# Interface edits in a minibinder against ThiS

The target was sulfur carrier protein ThiS from Thermodesulfobacteriota.

Target sequence: MPSIVFNAFGFLQDECRKRNIPYQEARIEVPDGETVSGLLARLGIPEDIVEGVFINGRIMPFSTVLKDNDRVALVPPGTPGPHRFLLGISTCKQRS

Starting binder sequence: RSEREMVEELFRRYRGRLAFTLDILRVVFEVSERTAERIIRAMIREFLRRGYSYEELARSFEQGEPLPRAEEYQEELYRIVDALRQ

This is the structural model for those sequences.
């Protein structure tokens, strides 16, 4: 069974805390073939409160299949700052 | 005002707001805070070189407004990250 290293930022940490989901360098087991969308659904995190996902330092579509030891980081919408230069391009890809 | 002065002014003016960004960059790219700061400065410089104004960048830092056409430069921004992570 693959496992990932999971991080969430900003108010997504509060959402994880409400759901008893560890969110700081947390190892989480995932089913074979689970996508980011599948992960969010299983964790109960609505997709519309996540602006983007980094996988191994790259912004990726929510349809990306998670692999063993992937580093997965969830970024909330509306956060000011230059990290959004990377994210602003990917918001269209999330909708596919 | 020179490009260097604009980069440093934007960084200094928005330092408090950048703390969240620095934390994301440190965790996502597994870099020191000093390297994350160098990445931010290099990204600011890249957008200024591409013709974005100081005021456009300031609004993005202040209010989270998207930068028009920023998606055209995504791979260049990743190359900056890769170059500075060494």
């Amino acid at each position: 069974m693959p496992s990932i290293v999971f991080n969430a930022f900003g108010f997504l940490q509060d959402e994880c805390r409400k759901r008893n989901i560890p969110y700081q360098e947390a190892r989480i087991e995932v089913p074979d073939g689970e996508t980011v969308s599948g992960l969010l659904a299983r964790l109960g995190i609505p997709e519309d409160i996540v602006e983007g996902v980094f996988i191994n330092g790259r912004i990726m579509p929510f349809s990306t299949v998670l692999k063993d030891n992937d580093r997965v980081a969830l970024v909330p919408p509306g956060t000011p700052g230059p990290h959004r230069f990377l994210l602003g391009i990917s918001t269209c890809k999330q909708r596919s | 005002r020179s490009e260097r002065e604009m980069v440093e002014e934007l960084f200094r003016r928005y330092r408090g707001r950048l703390a969240f960004t620095l934390d994301i960059l440190r965790v996502v790219f597994e870099v020191s805070e000093r390297t994350a700061e160098r990445i931010i400065r290099a990204m600011i410089r890249e957008f200024l070189r591409r013709g974005y104004s100081y005021e456009e960048l300031a609004r993005s830092f202040e209010q989270g407004e998207p930068l028009p056409r920023a998606e055209e430069y995504q791979e260049e921004l990743y190359r900056i990250v890769d170059a500075l992570r060494q």

All structures and binding outcomes described here came from computation, not experiment.

## Binder helices 2 and 5 and their surroundings

Following two binder edits, alanine in place of Val7 and glutamate in place of Phe20, predicted binding was enhanced. Position 7 had no lasting target contact in either form, making position 20 the likelier cause. Phe20 had rested against target Phe9, Gly10, Pro76, Thr79 and His83. Glu20 instead hydrogen-bonded to target Thr79 and the Gly10 backbone, suggesting that these loops suited a polar partner. This variant became the incumbent.

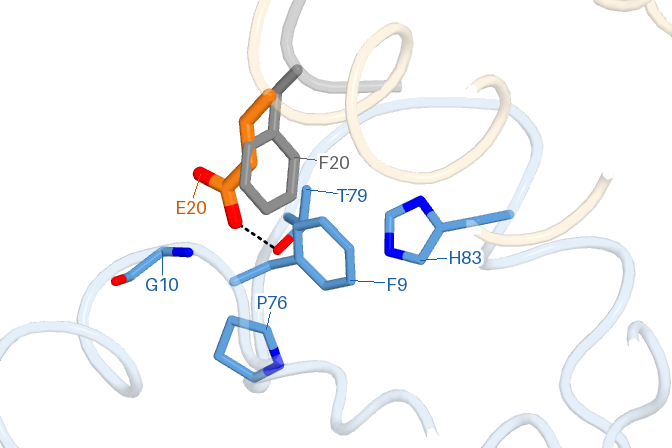
Glutamate (orange) in place of Phe20 (gray), with target Phe9, Gly10, Thr79 and His83 in blue. Here and below, any dashes link polar atoms that lie close in one sampled model; some don't hold up in repeat predictions, and the text doesn't count them.

Were the binder to carry glutamine in place of Asp23, methionine in place of Phe47 and phenylalanine in place of Gln74, its affinity was expected to hold steady. Position 23 stayed against target Phe9, while position 47 moved from target Phe85 to Leu86. Phe74 exchanged a hydrogen bond to the target Leu86 backbone for packing against Leu86 and Gly88, possibly an even trade. The incumbent was retained.

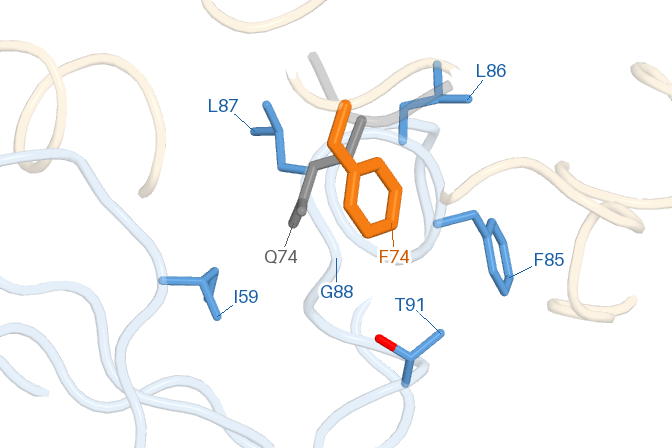
Phenylalanine in place of Gln74, near target Leu86 and Gly88.

Carrying lysine in place of Glu71, histidine in place of Gln74 and tryptophan in place of Tyr78, the modelled complex appeared less stable than the incumbent. Lys71 and His74 both touched target Ile89, and Trp78 reached target Phe54. However, the hydrogen bonds from positions 74 and 78 to the target Leu86 and Ile59 backbones disappeared, and the larger ring apparently did not compensate.

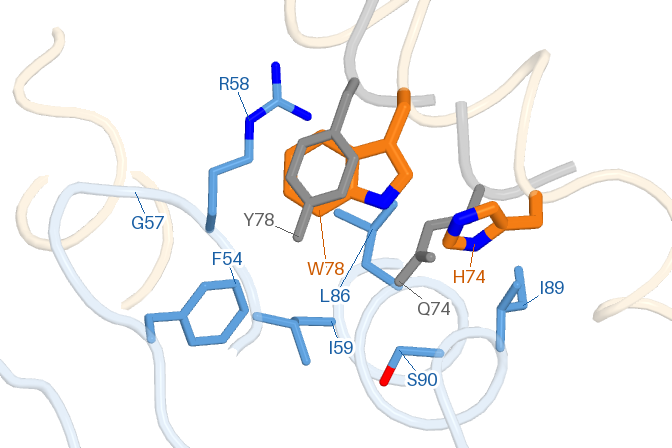
Tryptophan in place of Tyr78 and histidine in place of Gln74, with target Phe54, Ile59, Leu86 and Ile89.

Following the introduction of phenylalanine in place of both Arg17 and Tyr78, and tyrosine in place of Phe61, predicted binding was greatly reduced. Lacking a hydroxyl, Phe78 could not hydrogen-bond to target Ile59, and it also left target Leu86. Phe17 found no steady partner, Tyr61 gained a hydrogen bond to target His83, and the binder shifted, obscuring each edit's share.

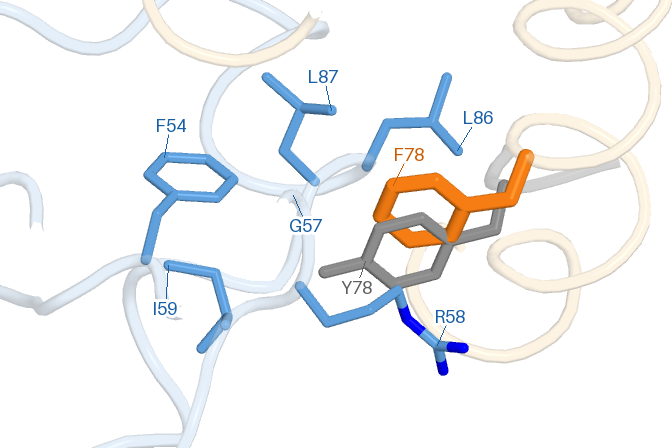
Phenylalanine in place of Tyr78, with target Arg58, Ile59 and Leu86.

## The target's Pro82 helix and strand surface

With glutamine in place of Arg17, methionine in place of Ile40 and isoleucine in place of Ser60, affinity was predicted to stay about level. Gln17 only grazed target Pro82, position 40 moved from that proline to target Leu86, and Ile60 settled against target Phe85. Gains and losses in the repositioned binder may have cancelled, and the edits were not kept.

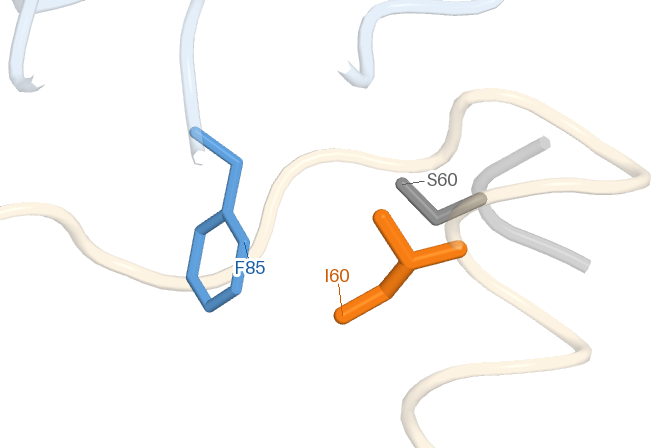
Isoleucine in place of Ser60, beside target Phe85.

Carrying alanine in place of Glu20, tyrosine in place of Glu30 and phenylalanine in place of Leu67, the computed complex appeared far less stable than the incumbent. Ala20 forfeited the hydrogen bonds to target Gly10 and Thr79. Neutral Tyr30 hydrogen-bonded to target Arg71 but could not preserve the salt bridge, and Phe67 scarcely reached target Phe85, where leucine had packed. The binder moved, and any of these losses could have mattered.

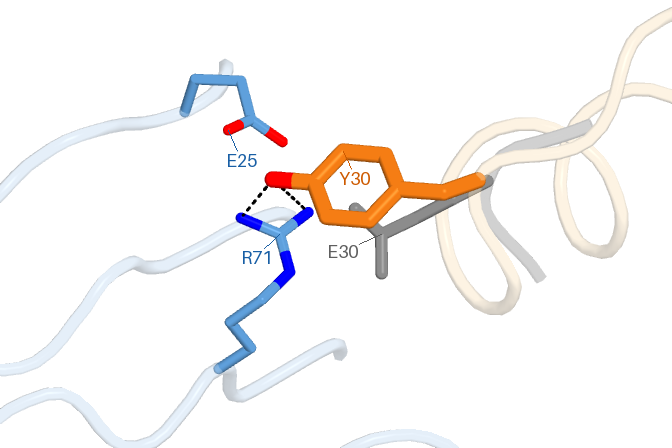
Tyrosine in place of Glu30, with target Glu25 and Arg71.

Following edits that put phenylalanine in place of Asp23 and tyrosine in place of Ile40, computed binding was reduced. Position 23 still lay against target Phe9, and Tyr40 kept target Pro82 while adding Gly81. The contacts did not explain the decline.

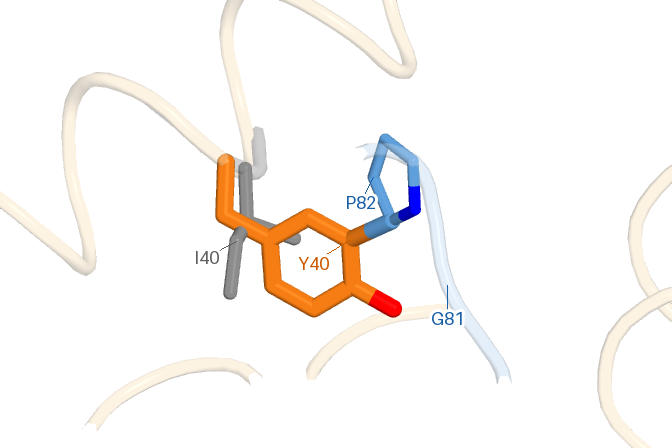
Tyrosine in place of Ile40, with target Gly81 and Pro82.

Were the binder to carry tyrosine in place of Ile24, glutamine in place of Phe29 and arginine in place of Pro66, its affinity was predicted to fall sharply. Position 24 left target Phe9 for Leu87 as the binder shifted. Gln29 hydrogen-bonded to the target Gly57 backbone but gave up Leu86, and Arg66 lost proline's marginal contact with target Arg84. Disrupted hydrophobic packing along binder helix 2 was a plausible cause.

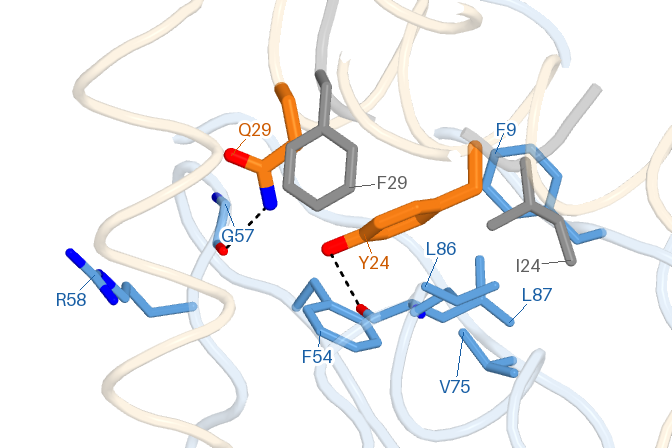
Tyrosine in place of Ile24 and glutamine in place of Phe29, with target Phe9, Gly57, Leu86 and Leu87.

Carrying isoleucine in place of Val28 and methionine in place of both Ser60 and Gln74, the modelled complex appeared less stable than the incumbent. Ile28 added target Phe9 and Ala73 to its contacts, and Met60 lay against target Phe85. Met74 touched target Ile59 and Gly88 but lost the hydrogen bond to Leu86. The added bulk may have displaced the binder, whose Thr21 no longer bonded to the target Pro80 backbone.

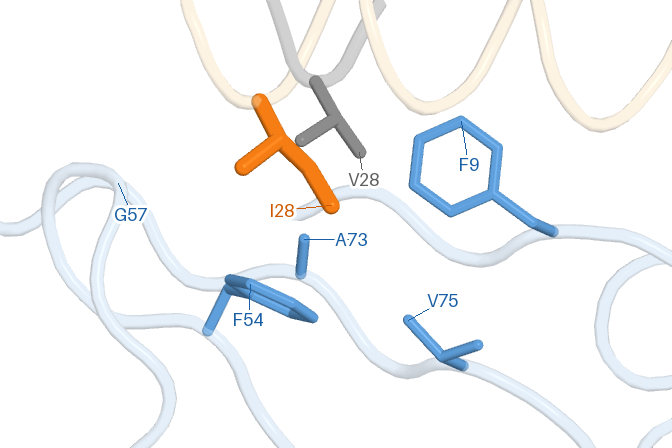
Isoleucine in place of Val28, with target Phe9, Phe54, Gly57 and Ala73.

## Along target Thr79 to Gly88

Following the introduction of alanine in place of Gly64, methionine in place of Glu65 and valine in place of Leu67, predicted binding was essentially unaltered. Val67 preserved the packing against target Phe85. Position 64 lost its backbone hydrogen bond to target Arg84, and position 65 its faint contact there, suggesting that neither was essential. The incumbent stayed.

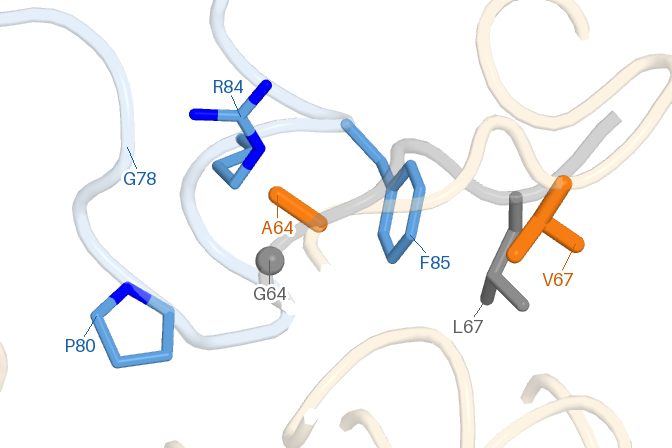
Alanine in place of Gly64 and valine in place of Leu67, with target Arg84 and Phe85.

With asparagine in place of Thr21 and serine in place of Tyr78, affinity was expected to fall steeply. Asn21 kept the hydrogen bond to the target Pro80 backbone and added one to His83, but no longer packed against Gly81 and Pro82. The small Ser78 lost target Arg58 and Ile59 and only brushed Leu86, which seemed the likelier source of harm.

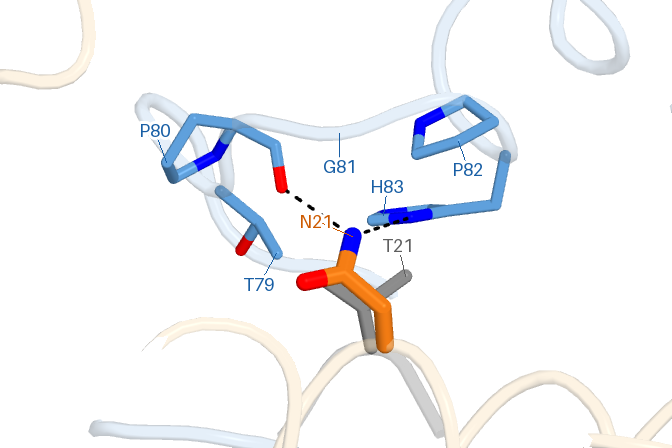
Asparagine in place of Thr21, with target Pro80 and His83.

Carrying tyrosine in place of Thr21, leucine in place of Ala70 and arginine in place of Gln74, the predicted complex appeared much less stable than the incumbent. Tyr21 lay against target Thr79 and His83 without bonding to Pro80, perhaps being too large for threonine's niche. Leu70 gained packing against target Phe85, whereas Arg74 lost the bond to target Leu86 and merely skimmed Leu87 and Gly88.

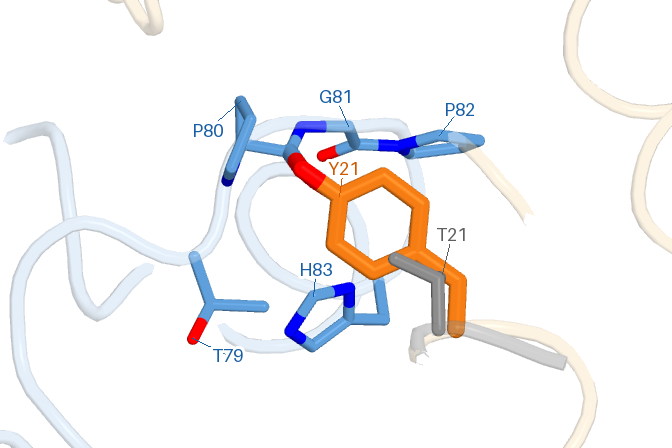
Tyrosine in place of Thr21, with target Thr79, Pro80 and His83.

Following edits that put serine in place of Thr21, isoleucine in place of Leu25 and arginine in place of Gln74, predicted binding was enhanced. Ser21 traded the bond to target Pro80 for hydrogen bonds to the backbone and side chain of target His83. Ile25 packed against the same histidine, where leucine had made no steady contact. Arg74 now bonded to the backbones of target Leu86 and Leu87, so its behavior apparently depended on the accompanying edits. No single edit could be credited, and all three passed into the new incumbent.

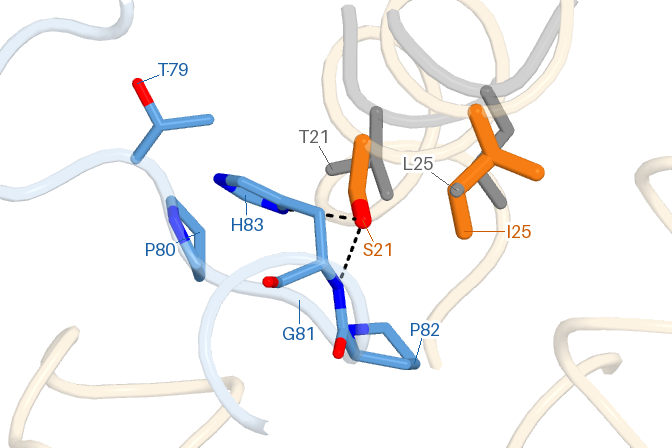
Serine in place of Thr21 and isoleucine in place of Leu25, with target Gly81, Pro82 and His83.

Were the binder to carry methionine in place of Ser60 and histidine in place of Asp82, its affinity was predicted to fall. His82 abandoned the salt bridge with target Arg58. Met60 reached target Phe85, but binder Phe61 lost that ring, so the long side chain may simply have displaced a neighbor.

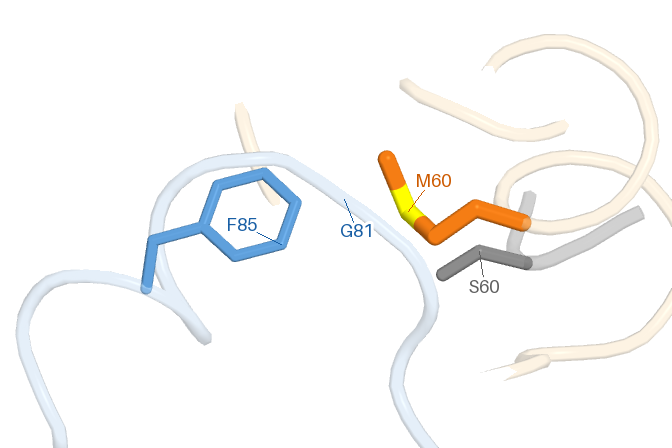
Methionine in place of Ser60, with target Gly81 and Phe85.

Carrying isoleucine in place of both Arg74 and Leu77, the modelled complex appeared less stable than the incumbent. The nonpolar Ile74 side chain could not donate hydrogen bonds to target Leu86 and Leu87, while Ile77 kept target Leu86 but lost Phe85. Both edits plausibly loosened the hold on this target helix.

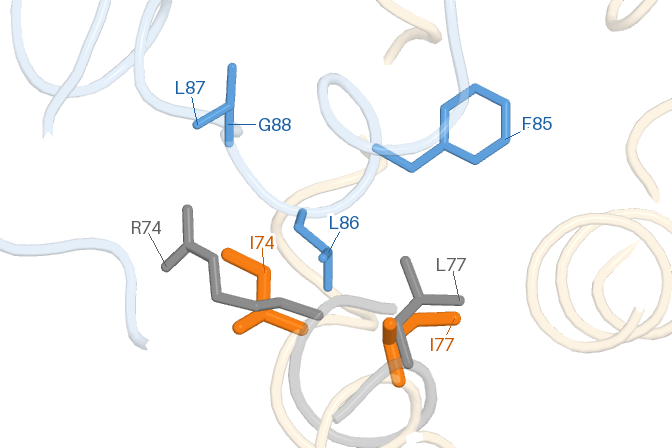
Isoleucine in place of Arg74 and Leu77, with target Phe85, Leu86 and Leu87.

Following the introduction of glycine in place of Ala19, valine in place of Ser60 and arginine in place of Gln63, computed binding was enhanced. Whereas Ser60 had only grazed target Pro80, Val60 packed against target Phe85 and formed a backbone-to-backbone hydrogen bond with Gly81. Position 19 remained without a steady partner, and Arg63 lightly touched target Pro80 and Arg84. Valine was therefore the likeliest contributor, although it was not tested alone. All three edits were kept.

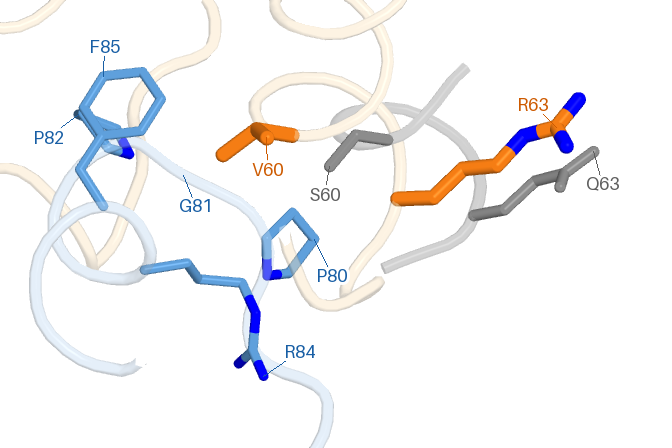
Valine in place of Ser60 and arginine in place of Gln63, with target Pro80, Gly81, Arg84 and Phe85.

## The whole interface

This last variant was the best overall, with a confidently modelled interface and far better predicted binding than the starting design. It carried Ala7, Gly19, Glu20, Ser21, Ile25, Val60, Arg63 and Arg74.

Final binder sequence: RSEREMAEELFRRYRGRLGESLDIIRVVFEVSERTAERIIRAMIREFLRRGYSYEELARVFERGEPLPRAEEYREELYRIVDALRQ

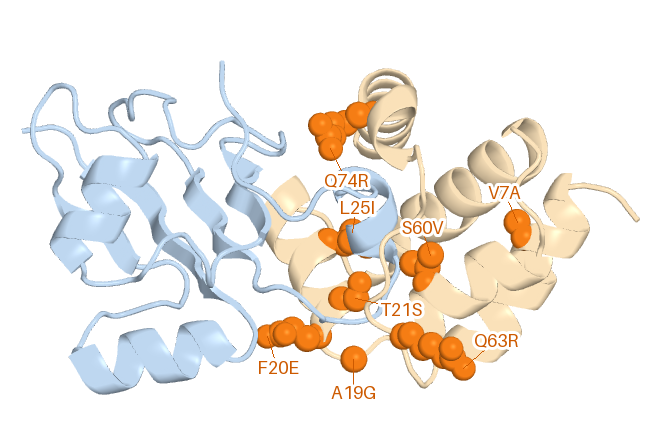
The final complex, with the target pale blue, the binder pale orange and side chains that differ from the start as orange spheres.

The predictions favored a binder that surrounded target Pro82, Phe85 and Leu86 with hydrophobic side chains, including Ile25, Phe29, Ile40, Phe47, Phe61, Leu77 and a compact Val60. Aliphatic binder residues Ile24, Val27 and Val28 covered the target strands around Phe9 and Phe54.

Around this packing, they favored specific polar partners in the binder: glutamate at 20 for the target Gly10 backbone, a small hydroxyl side chain at 21 for target His83, arginine at 74 for the target Leu86 and Leu87 backbones, and tyrosine at 78 for the target Ile59 backbone. Acidic residues at binder positions 30 and 82 paired with target Arg71 and Arg58.

Predicted binding declined in every variant that replaced binder Tyr78, removed either salt bridge, or put tyrosine at 21, 24 or 40 or methionine at 60. Because edits always came in groups, these remained tentative choices to avoid, but extra bulk seldom appeared to repay a lost polar contact.